The target is the CARD domain-containing protein of Astyanax mexicanus.

Target sequence: MCEPCLRSLRQRRVSLVDKLERHIDSLVDLLVAKNVFTRDDREEILYEKGPRGKVRKVLDILECKGEEAARIFISASSQLKESDSKTIDQAPKQTTGGLTK

Starting binder sequence: SSKKAKEKIKEFLEFLKNYAKSKNSKKMKKALKEFIEENEGEDDKLITRVMDEFYPFFLNIEFGDDDKEYSEEKQFKKLDKIIKKVEKELNQ

Modelled complex:
């Protein structure tokens, strides 16, 4: 299959926008740090006027970067999604050891 | 593809098989995530092709809609198909 990661991103575009808009600033920073995006790419994304538009721009730029960039994006997005959900569920568990929501 | 790449992939598949057999969705997802993160940016042709089989599956698990195709039974069936496809490729 030619470009299976990019194809999967296209198929999941709406869900990715919905689930990643709250992480978009961190995601862009992480992708620049991983050398997936250049500073010029970051500026182009920041020009977008809202977080959903920024996620869409990220996905559009990835189409031009290739499969390796898409793989790194998938991994980075998963890291950020999982990190965000830990804060609420972990605080009580850390003190009591038995109370988890 | 190198001998080390095949051994790394075989070890990963053994973890996935064990978790699929025991229906341990949480450990299956963790093992998949760890393998993907460990091999991020890898240039080896065999590892890259194997990653291409697992990344769409991983994306679906992490970011899939909870509606029609998310059932754990369907996920393990898809995983088994991917494992068999990769094993066939490893054995030529």
């Amino acid at each position: 299959m030619c470009e299976p990661c990019l194809r999967s991103l296209r198929q999941r575009r709406v869900s990715l926008v919905d689930k990643l808009e709250r992480h978009i600033d961190s995601l862009v920073d992480l992708l620049v740090a991983k050398n997936v995006f250049t500073r010029d790419d970051r500026e182009e994304i920041l020009y977008e006027k809202g977080p959903r538009g920024k996620v869409r721009k990220v996905l559009d730029i990835l189409e031009c970067k290739g499969e390796e960039a898409a793989r790194i994006f998938i991994s980075a997005s998963s890291q950020l999604k999982e990190s965000d959900s830990k804060t609420i569920d972990q605080a009580p568990k850390q003190t009591t050891g038995g109370l988890t929501k | 593809s190198s001998k080390k790449a095949k051994e790394k992939i075989k070890e990963f598949l053994e973890f996935l098989k064990n978790y699929a057999k025991s229906k341990n969705s949480k450990k299956m997802k963790k093992a998949l995530k760890e393998f993907i993160e460990e091999n991020e940016g890898e240039d080896d042709k065999l590892i890259t092709r194997v990653m291409d089989e697992f990344y769409p599956f991983f994306l679906n698990i992490e970011f899939g809609d909870d509606d029609k195709e998310y059932s754990e039974e369907k996920q393990f069936k898809k995983l088994d198909k991917i494992i068999k496809k990769v094993e066939k490729e490893l054995n030529q």

All structures and binding outcomes here are computed predictions, and none has been checked by experiment.

What does I36V+E62H do to the starting binder? The mutant is predicted to bind about as tightly, so the starting design remains the incumbent. Binder residue 36 only grazes target Ser75 as either isoleucine or valine. In helix 3, His62 keeps a backbone hydrogen bond to target Lys81 but trades the glutamate's contacts with Ser78 for a hydrogen bond to Glu82. Binder Phe58 also leaves target Ile74, and the gains and losses may cancel.

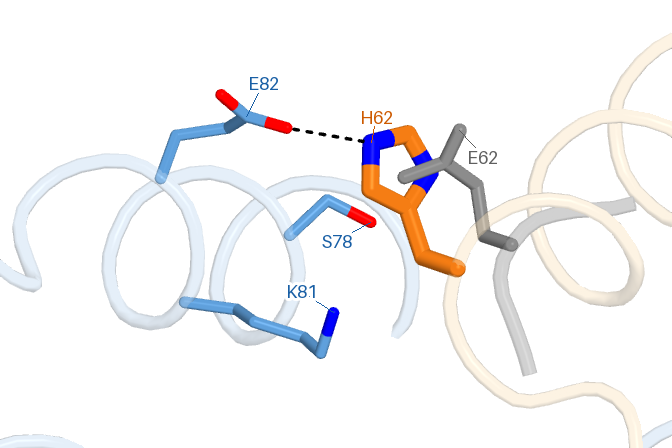
E62H is shown with the old side chain in gray, the new one in orange, and target Ser78, Lys81 and Glu82 in blue. Here and below, any dashes link polar atoms that lie close in one sampled model; the text goes by what most predictions agree on, which may be fewer bonds.

How does Y55A, in helix 3, fare? It is predicted to bind far more tightly and becomes the incumbent. Tyr55 lies against target Cys5, Arg71 and Ile74, whereas alanine keeps only Arg71. Other binder residues gain: Pro56 meets target Cys5, Met51 meets Arg71, and Gly41 forms a backbone hydrogen bond to Glu68. The bulky ring probably keeps its neighbours from settling onto the target.

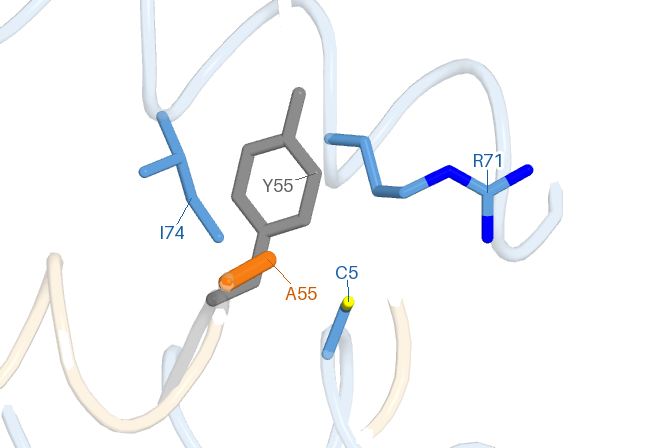
Y55A is shown with target Cys5, Arg71 and Ile74.

What happens with F63L, in the loop after helix 3? Binding is predicted to be weaker, and Phe63 stays. Leucine retains the backbone hydrogen bond to target Ser15 and the packing against Leu16, Lys19, Ser77 and Lys81, but misses Leu20 and Ser78. It seems to fill this pocket less completely than the ring, and a new salt bridge from binder Asp66 to target Lys19 does not compensate.

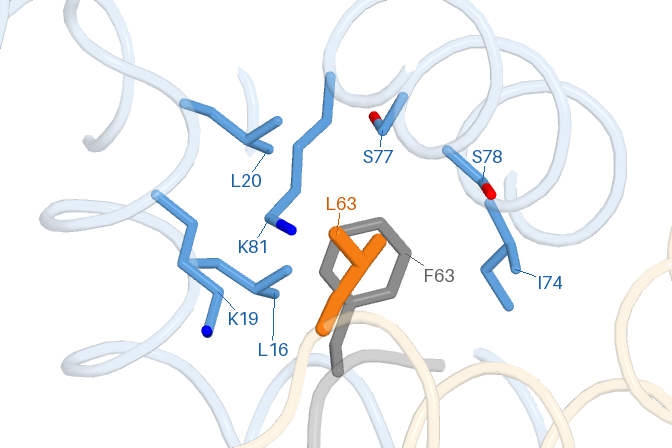
F63L is shown among target Leu16, Lys19, Leu20, Ser77, Ser78 and Lys81.

What is the effect of E37L, in helix 2? This mutant is predicted to bind more weakly and is dropped. Glu37 hydrogen-bonds to target Ser75, while leucine, whose side chain cannot do so, merely brushes it. A polar partner appears to suit that hydroxyl better.

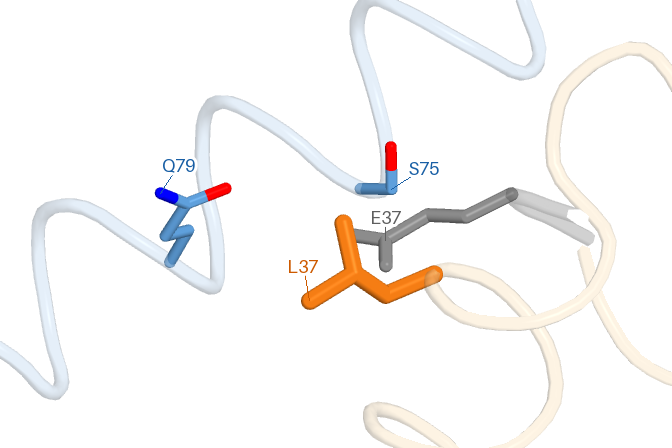
E37L is shown near target Ser75 and Gln79.

How does N60Q+E62D compare with the incumbent? It is predicted to bind more weakly, so neither mutation is kept. The longer Gln60 loses the hydrogen bond to target Arg12. The shorter Asp62 still hydrogen-bonds to target Ser78 and gains a salt bridge to Lys81, but both it and binder Phe63 stop packing against Ser78. Side-chain length may matter at either position, and this pair cannot separate them.

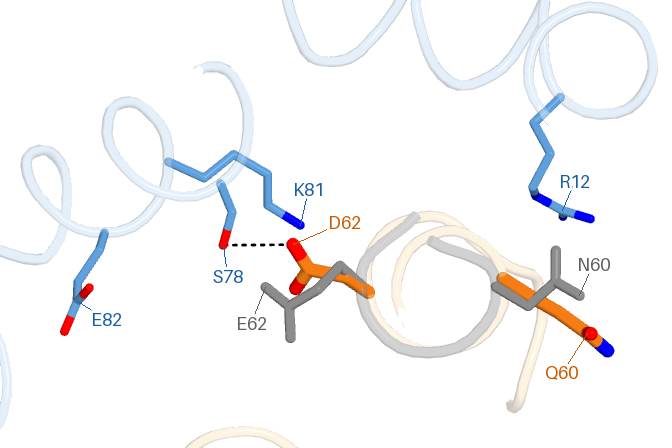
N60Q+E62D is shown with target Arg12, Ser78, Lys81 and Glu82.

What does E62M do? It is predicted to bind more tightly and joins Y55A in the incumbent. Methionine preserves the packing against target Ser78 and the backbone hydrogen bond to Lys81. It gives up the hydrogen bond to Ser78, but also removes a negative charge beside target Glu82. Easing that repulsion while keeping the packing plausibly explains the gain, since the earlier His62 lacks the packing and brings no evident benefit. The gain comes despite lost contacts from binder Gly41, Ala55 and Phe58 to target Glu68, Arg71 and Ile74, respectively.

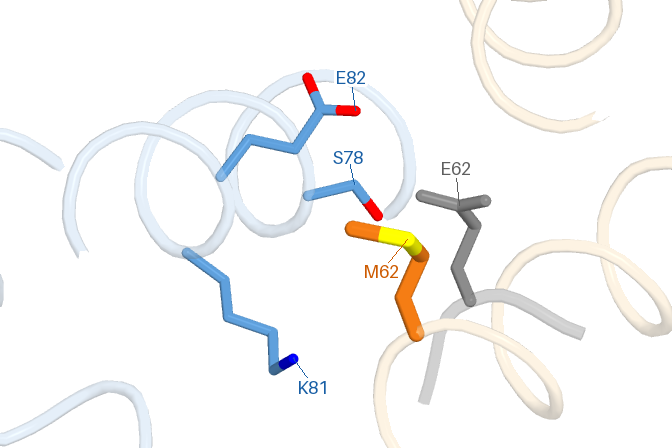
E62M is shown beside target Ser78, Lys81 and Glu82.

What comes of E11Y+M51E+M62N? The mutant is predicted to bind far more weakly, and the incumbent stands. Binder residue 11 has no lasting target contact in either form. Glu51 makes a salt bridge with target Arg71 but sits near the similarly charged Glu68. Asn62 keeps methionine's contacts and adds a hydrogen bond to target Ser78, while binder Lys33 loses its salt bridge to target Glu82. Repulsion at position 51 could contribute, but no single mutation can be blamed.

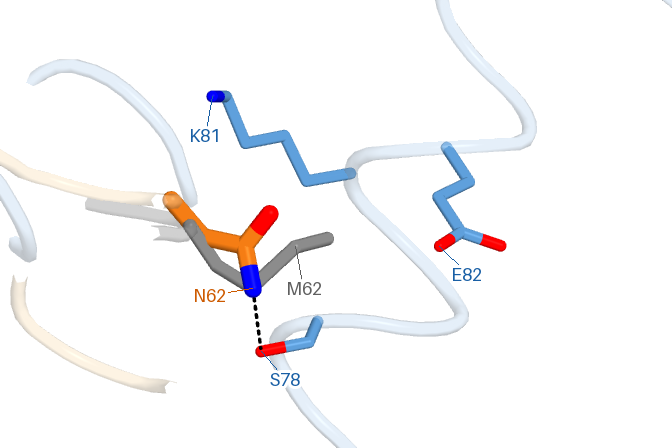
M62N is shown beside target Ser78, Lys81 and Glu82.

How does F63I turn out? Predicted binding is far weaker, and Phe63 is retained. Isoleucine packs only against target Arg12 and Leu16, losing the rest of the pocket and the backbone hydrogen bond to Ser15. The binder shifts on the target, and its Leu59 leaves target Leu9 and Arg12. This suggests that the ring anchors the surrounding interface in a way that a smaller, beta-branched side chain cannot.

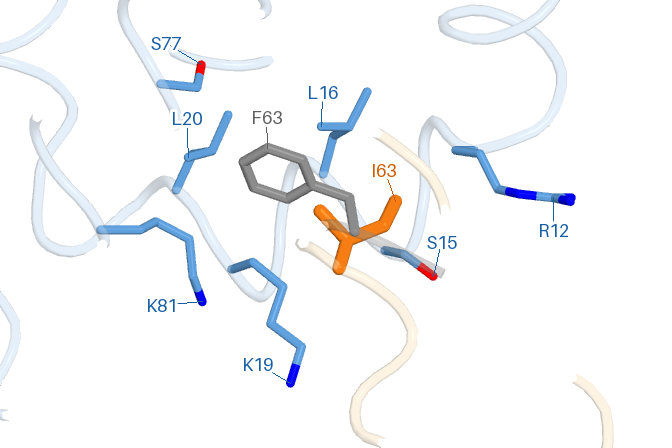
F63I is shown among target Arg12, Ser15, Leu16, Lys19, Leu20, Ser77 and Lys81.

What about G64P, next along the loop? It is predicted to bind far more weakly and is not adopted. Glycine lightly touches target Arg12 and Lys19, and proline just as lightly touches Ser15 and Lys19. The clearer losses are nearby, as binder Leu59 parts from target Arg12 and binder Phe63 from target Ser78. In this design, proline's restricted backbone may pull those neighbours out of position.

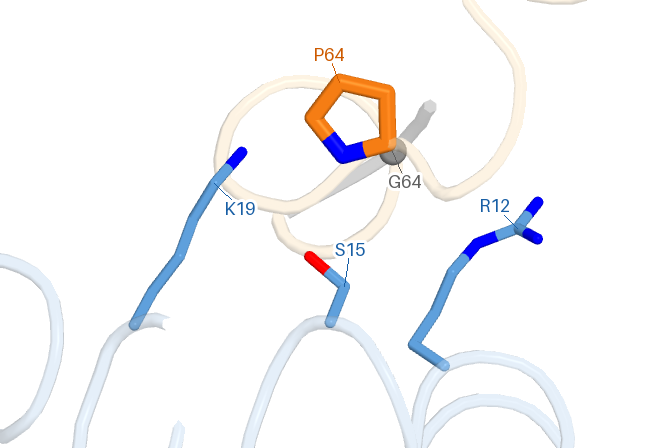
G64P is shown with target Arg12, Ser15 and Lys19.

Where does E34V+A55L+E69L stand? It is predicted to bind far more weakly than the incumbent, which is unchanged. Binder Val34 picks up target Leu99, and binder residue 69 makes no stable contact before or after. Leu55 presses against target Cys5, Arg71 and Ile74, which Ala55 now only skims. Binder Phe58 regains target Ile74, but Pro56 loses target Cys5. Renewed crowding at position 55 is plausible, although the other mutations may share responsibility.

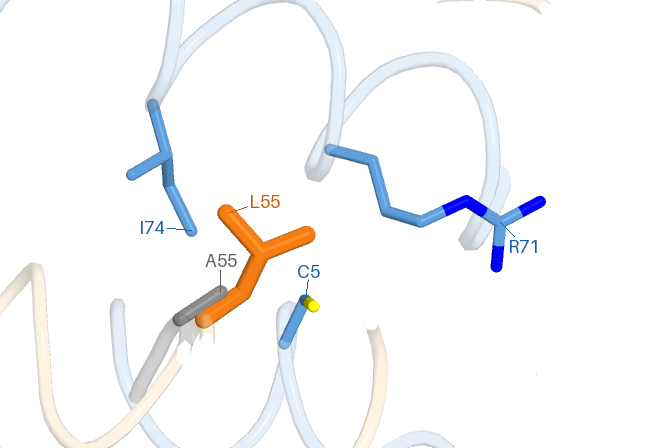
A55L is shown with target Cys5, Arg71 and Ile74.

What does the loop mutation D66W change? The mutant is predicted to bind far more weakly and is discarded. Asp66 forms a salt bridge with target Lys19, whereas tryptophan finds no steady partner. Packing also disappears between binder Leu59 and target Arg12, and between binder Met62 and target Ser78. The charge pair may help hold the loop against this basic patch.

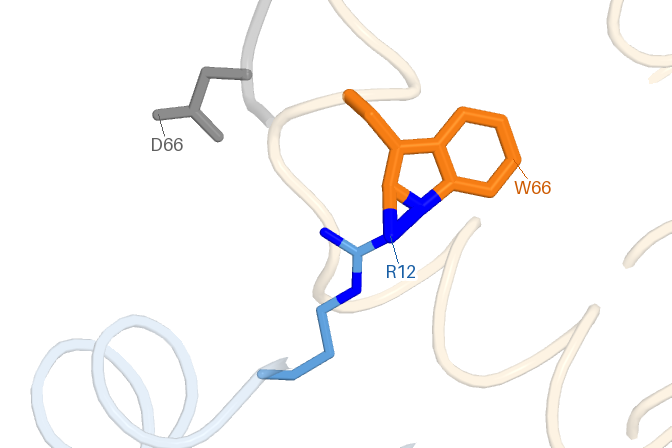
D66W is shown near target Arg12, with the old binder overlaid on the new pose.

How does E11R+F15W+A55N perform? Far weaker binding is predicted, so none of these is carried forward. Binder positions 11 and 15, in helix 1, make no persistent target contact either way, though they could affect the fold. Asn55 rests against target Cys5 and Ile74, while binder Met51, Pro56 and Met62 lose their packing on target Arg71, Cys5 and Ser78, respectively. Binder Glu40 and Phe58 gain packing, but Glu37 approaches the like charge of target Glu82. Each mutation's share is unresolved.

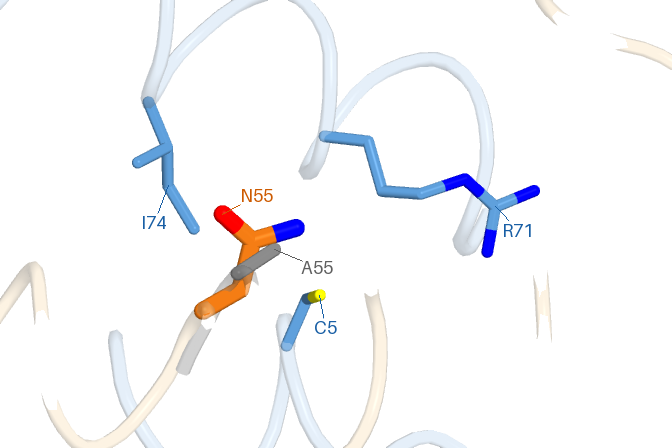
A55N is shown with target Cys5, Arg71 and Ile74.

What does A55L do on its own? It is predicted to bind more weakly, and Ala55 stays. Leucine again contacts target Cys5, Arg71 and Ile74, and binder Pro56 again loses Cys5. That proline contact is missing with tyrosine, asparagine and leucine alike, supporting the idea that a small residue lets helix 3 seat better. The milder decline than with E34V+A55L+E69L suggests that the other mutations there add a cost.

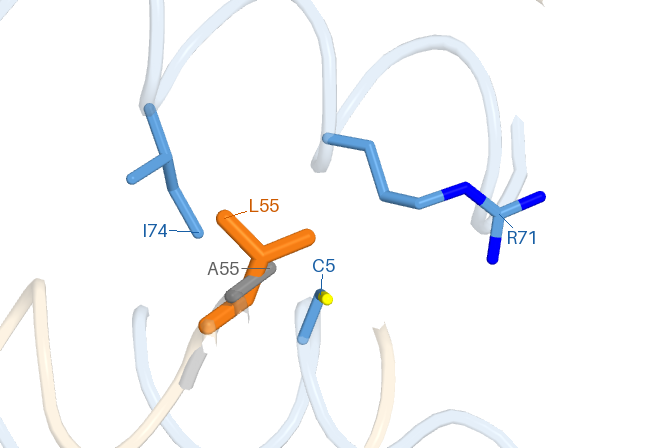
The lone A55L mutation is shown with target Cys5, Arg71 and Ile74.

What follows from K33L+D52N? The pair is predicted to bind more tightly, and both enter the incumbent. Leu33 exchanges lysine's salt bridge with target Glu82 for packing against Ser75 and Gln79. Asn52 stays against target Pro4, hydrogen-bonds to Arg71 and removes a negative charge near Glu67. Binder Gly41 also recovers its backbone hydrogen bond to target Glu68. The benefit could come from better packing, less repulsion or both.

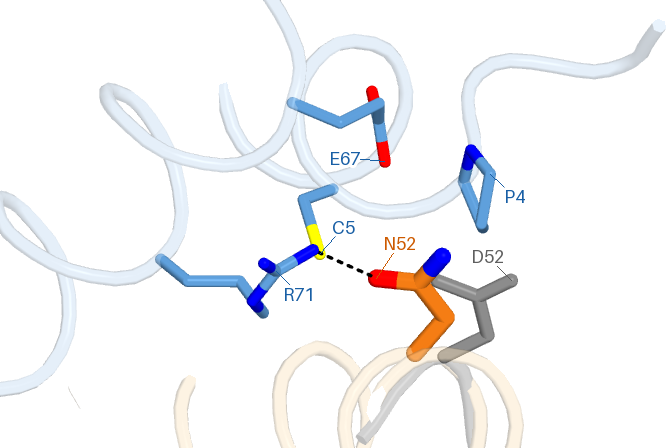
D52N is shown with target Pro4, Cys5, Glu67 and Arg71.

How does K30R+G64P+S71T fare? It is predicted to bind more tightly and takes over as incumbent. Unlike the lysine it replaces, Arg30 lies against Asp89 and Ala91 in a target loop. Binder Lys26 and Lys27 also meet Asp89, with Lys26 making a backbone-to-backbone hydrogen bond. Pro64 now has backbone hydrogen bonds to target Ser15 and Lys19. Binder residue 71 remains without a steady contact, and Met62 loses a contact with target Glu82. Since G64P alone is strongly unfavorable in an earlier incumbent, its effect either depends on context or is outweighed here, perhaps by the new helix 2 contacts.

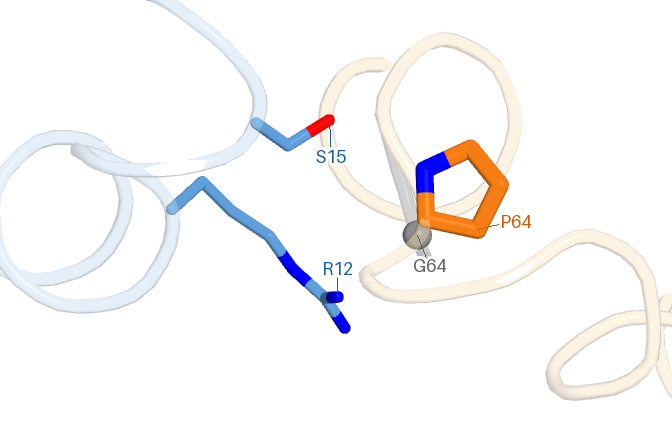
G64P is shown with target Arg12 and Ser15.

What is the result of F63I+N91K? The mutant is predicted to bind far more weakly, and the incumbent holds. Binder residue 91, in helix 4, engages the target in neither form. Ile63 keeps target Leu16, Leu20 and Ser77 but loses Lys19, Ser78 and Lys81, and its backbone hydrogen bond moves from Ser15 to Arg12. The binder repositions, gaining contacts at target Glu68 and Arg71 while its Lys26 and Lys27 release Asp89. F63I is the likely cause, given its similar effect alone.

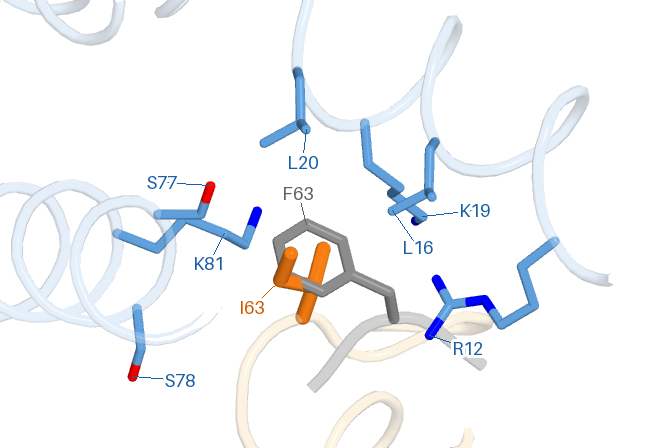
F63I is shown among target Arg12, Leu16, Lys19, Leu20, Ser77, Ser78 and Lys81.

Which design is best overall? It carries K30R+K33L+D52N+Y55A+E62M+G64P+S71T and is predicted to bind far more tightly than the starting binder, with a confidently modelled interface.

Its sequence is: SSKKAKEKIKEFLEFLKNYAKSKNSKKMKRALLEFIEENEGEDDKLITRVMNEFAPFFLNIMFPDDDKEYTEEKQFKKLDKIIKKVEKELNQ

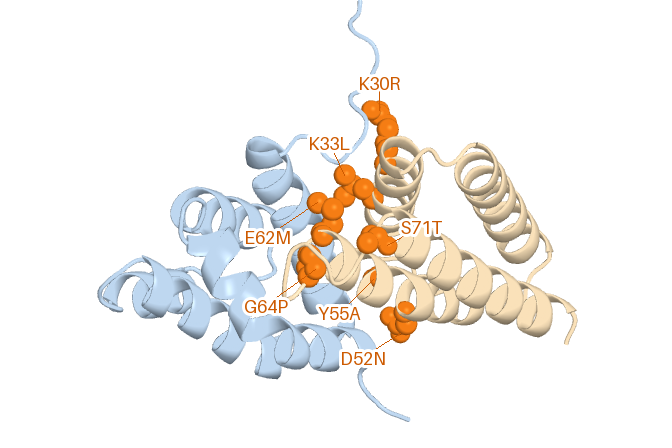
The final complex is shown with the target in pale blue, the binder in pale orange, and side chains that differ from the start as orange spheres.

What does this target want from a binder? The predictions favor a core built on helix 3 and the following loop. Binder Phe63 supplies an aromatic ring for the pocket around target Leu16, Lys19 and Leu20, and Leu59 adds hydrophobic packing at target Leu9 and Ile74. Binder position 55 does best small, with alanine apparently letting Pro56 reach target Cys5. Position 62 does best as methionine, uncharged and packed against target Ser78.

With less certainty, because they are only changed in combinations, the predictions favor binder Asn52 and Asn60 as hydrogen-bond partners for target Arg71 and Arg12. The same holds for binder Leu33 against target Ser75 and Gln79, and binder Arg30 against the target's Asp89 loop. Acidic loop residues suit the target's basic side chains: in the final model, binder Glu40 pairs with target Lys34, and binder Asp65 and Glu69 with target Arg12.

The predictions argue against bulk at binder position 55, leucine or isoleucine at 63, and hydrophobic replacements for Glu37 or Asp66 where these have polar partners. Negative charges close to target Glu67, Glu68 or Glu82 are probably best avoided too, and proline at binder position 64 is supported only alongside the other mutations of the final design.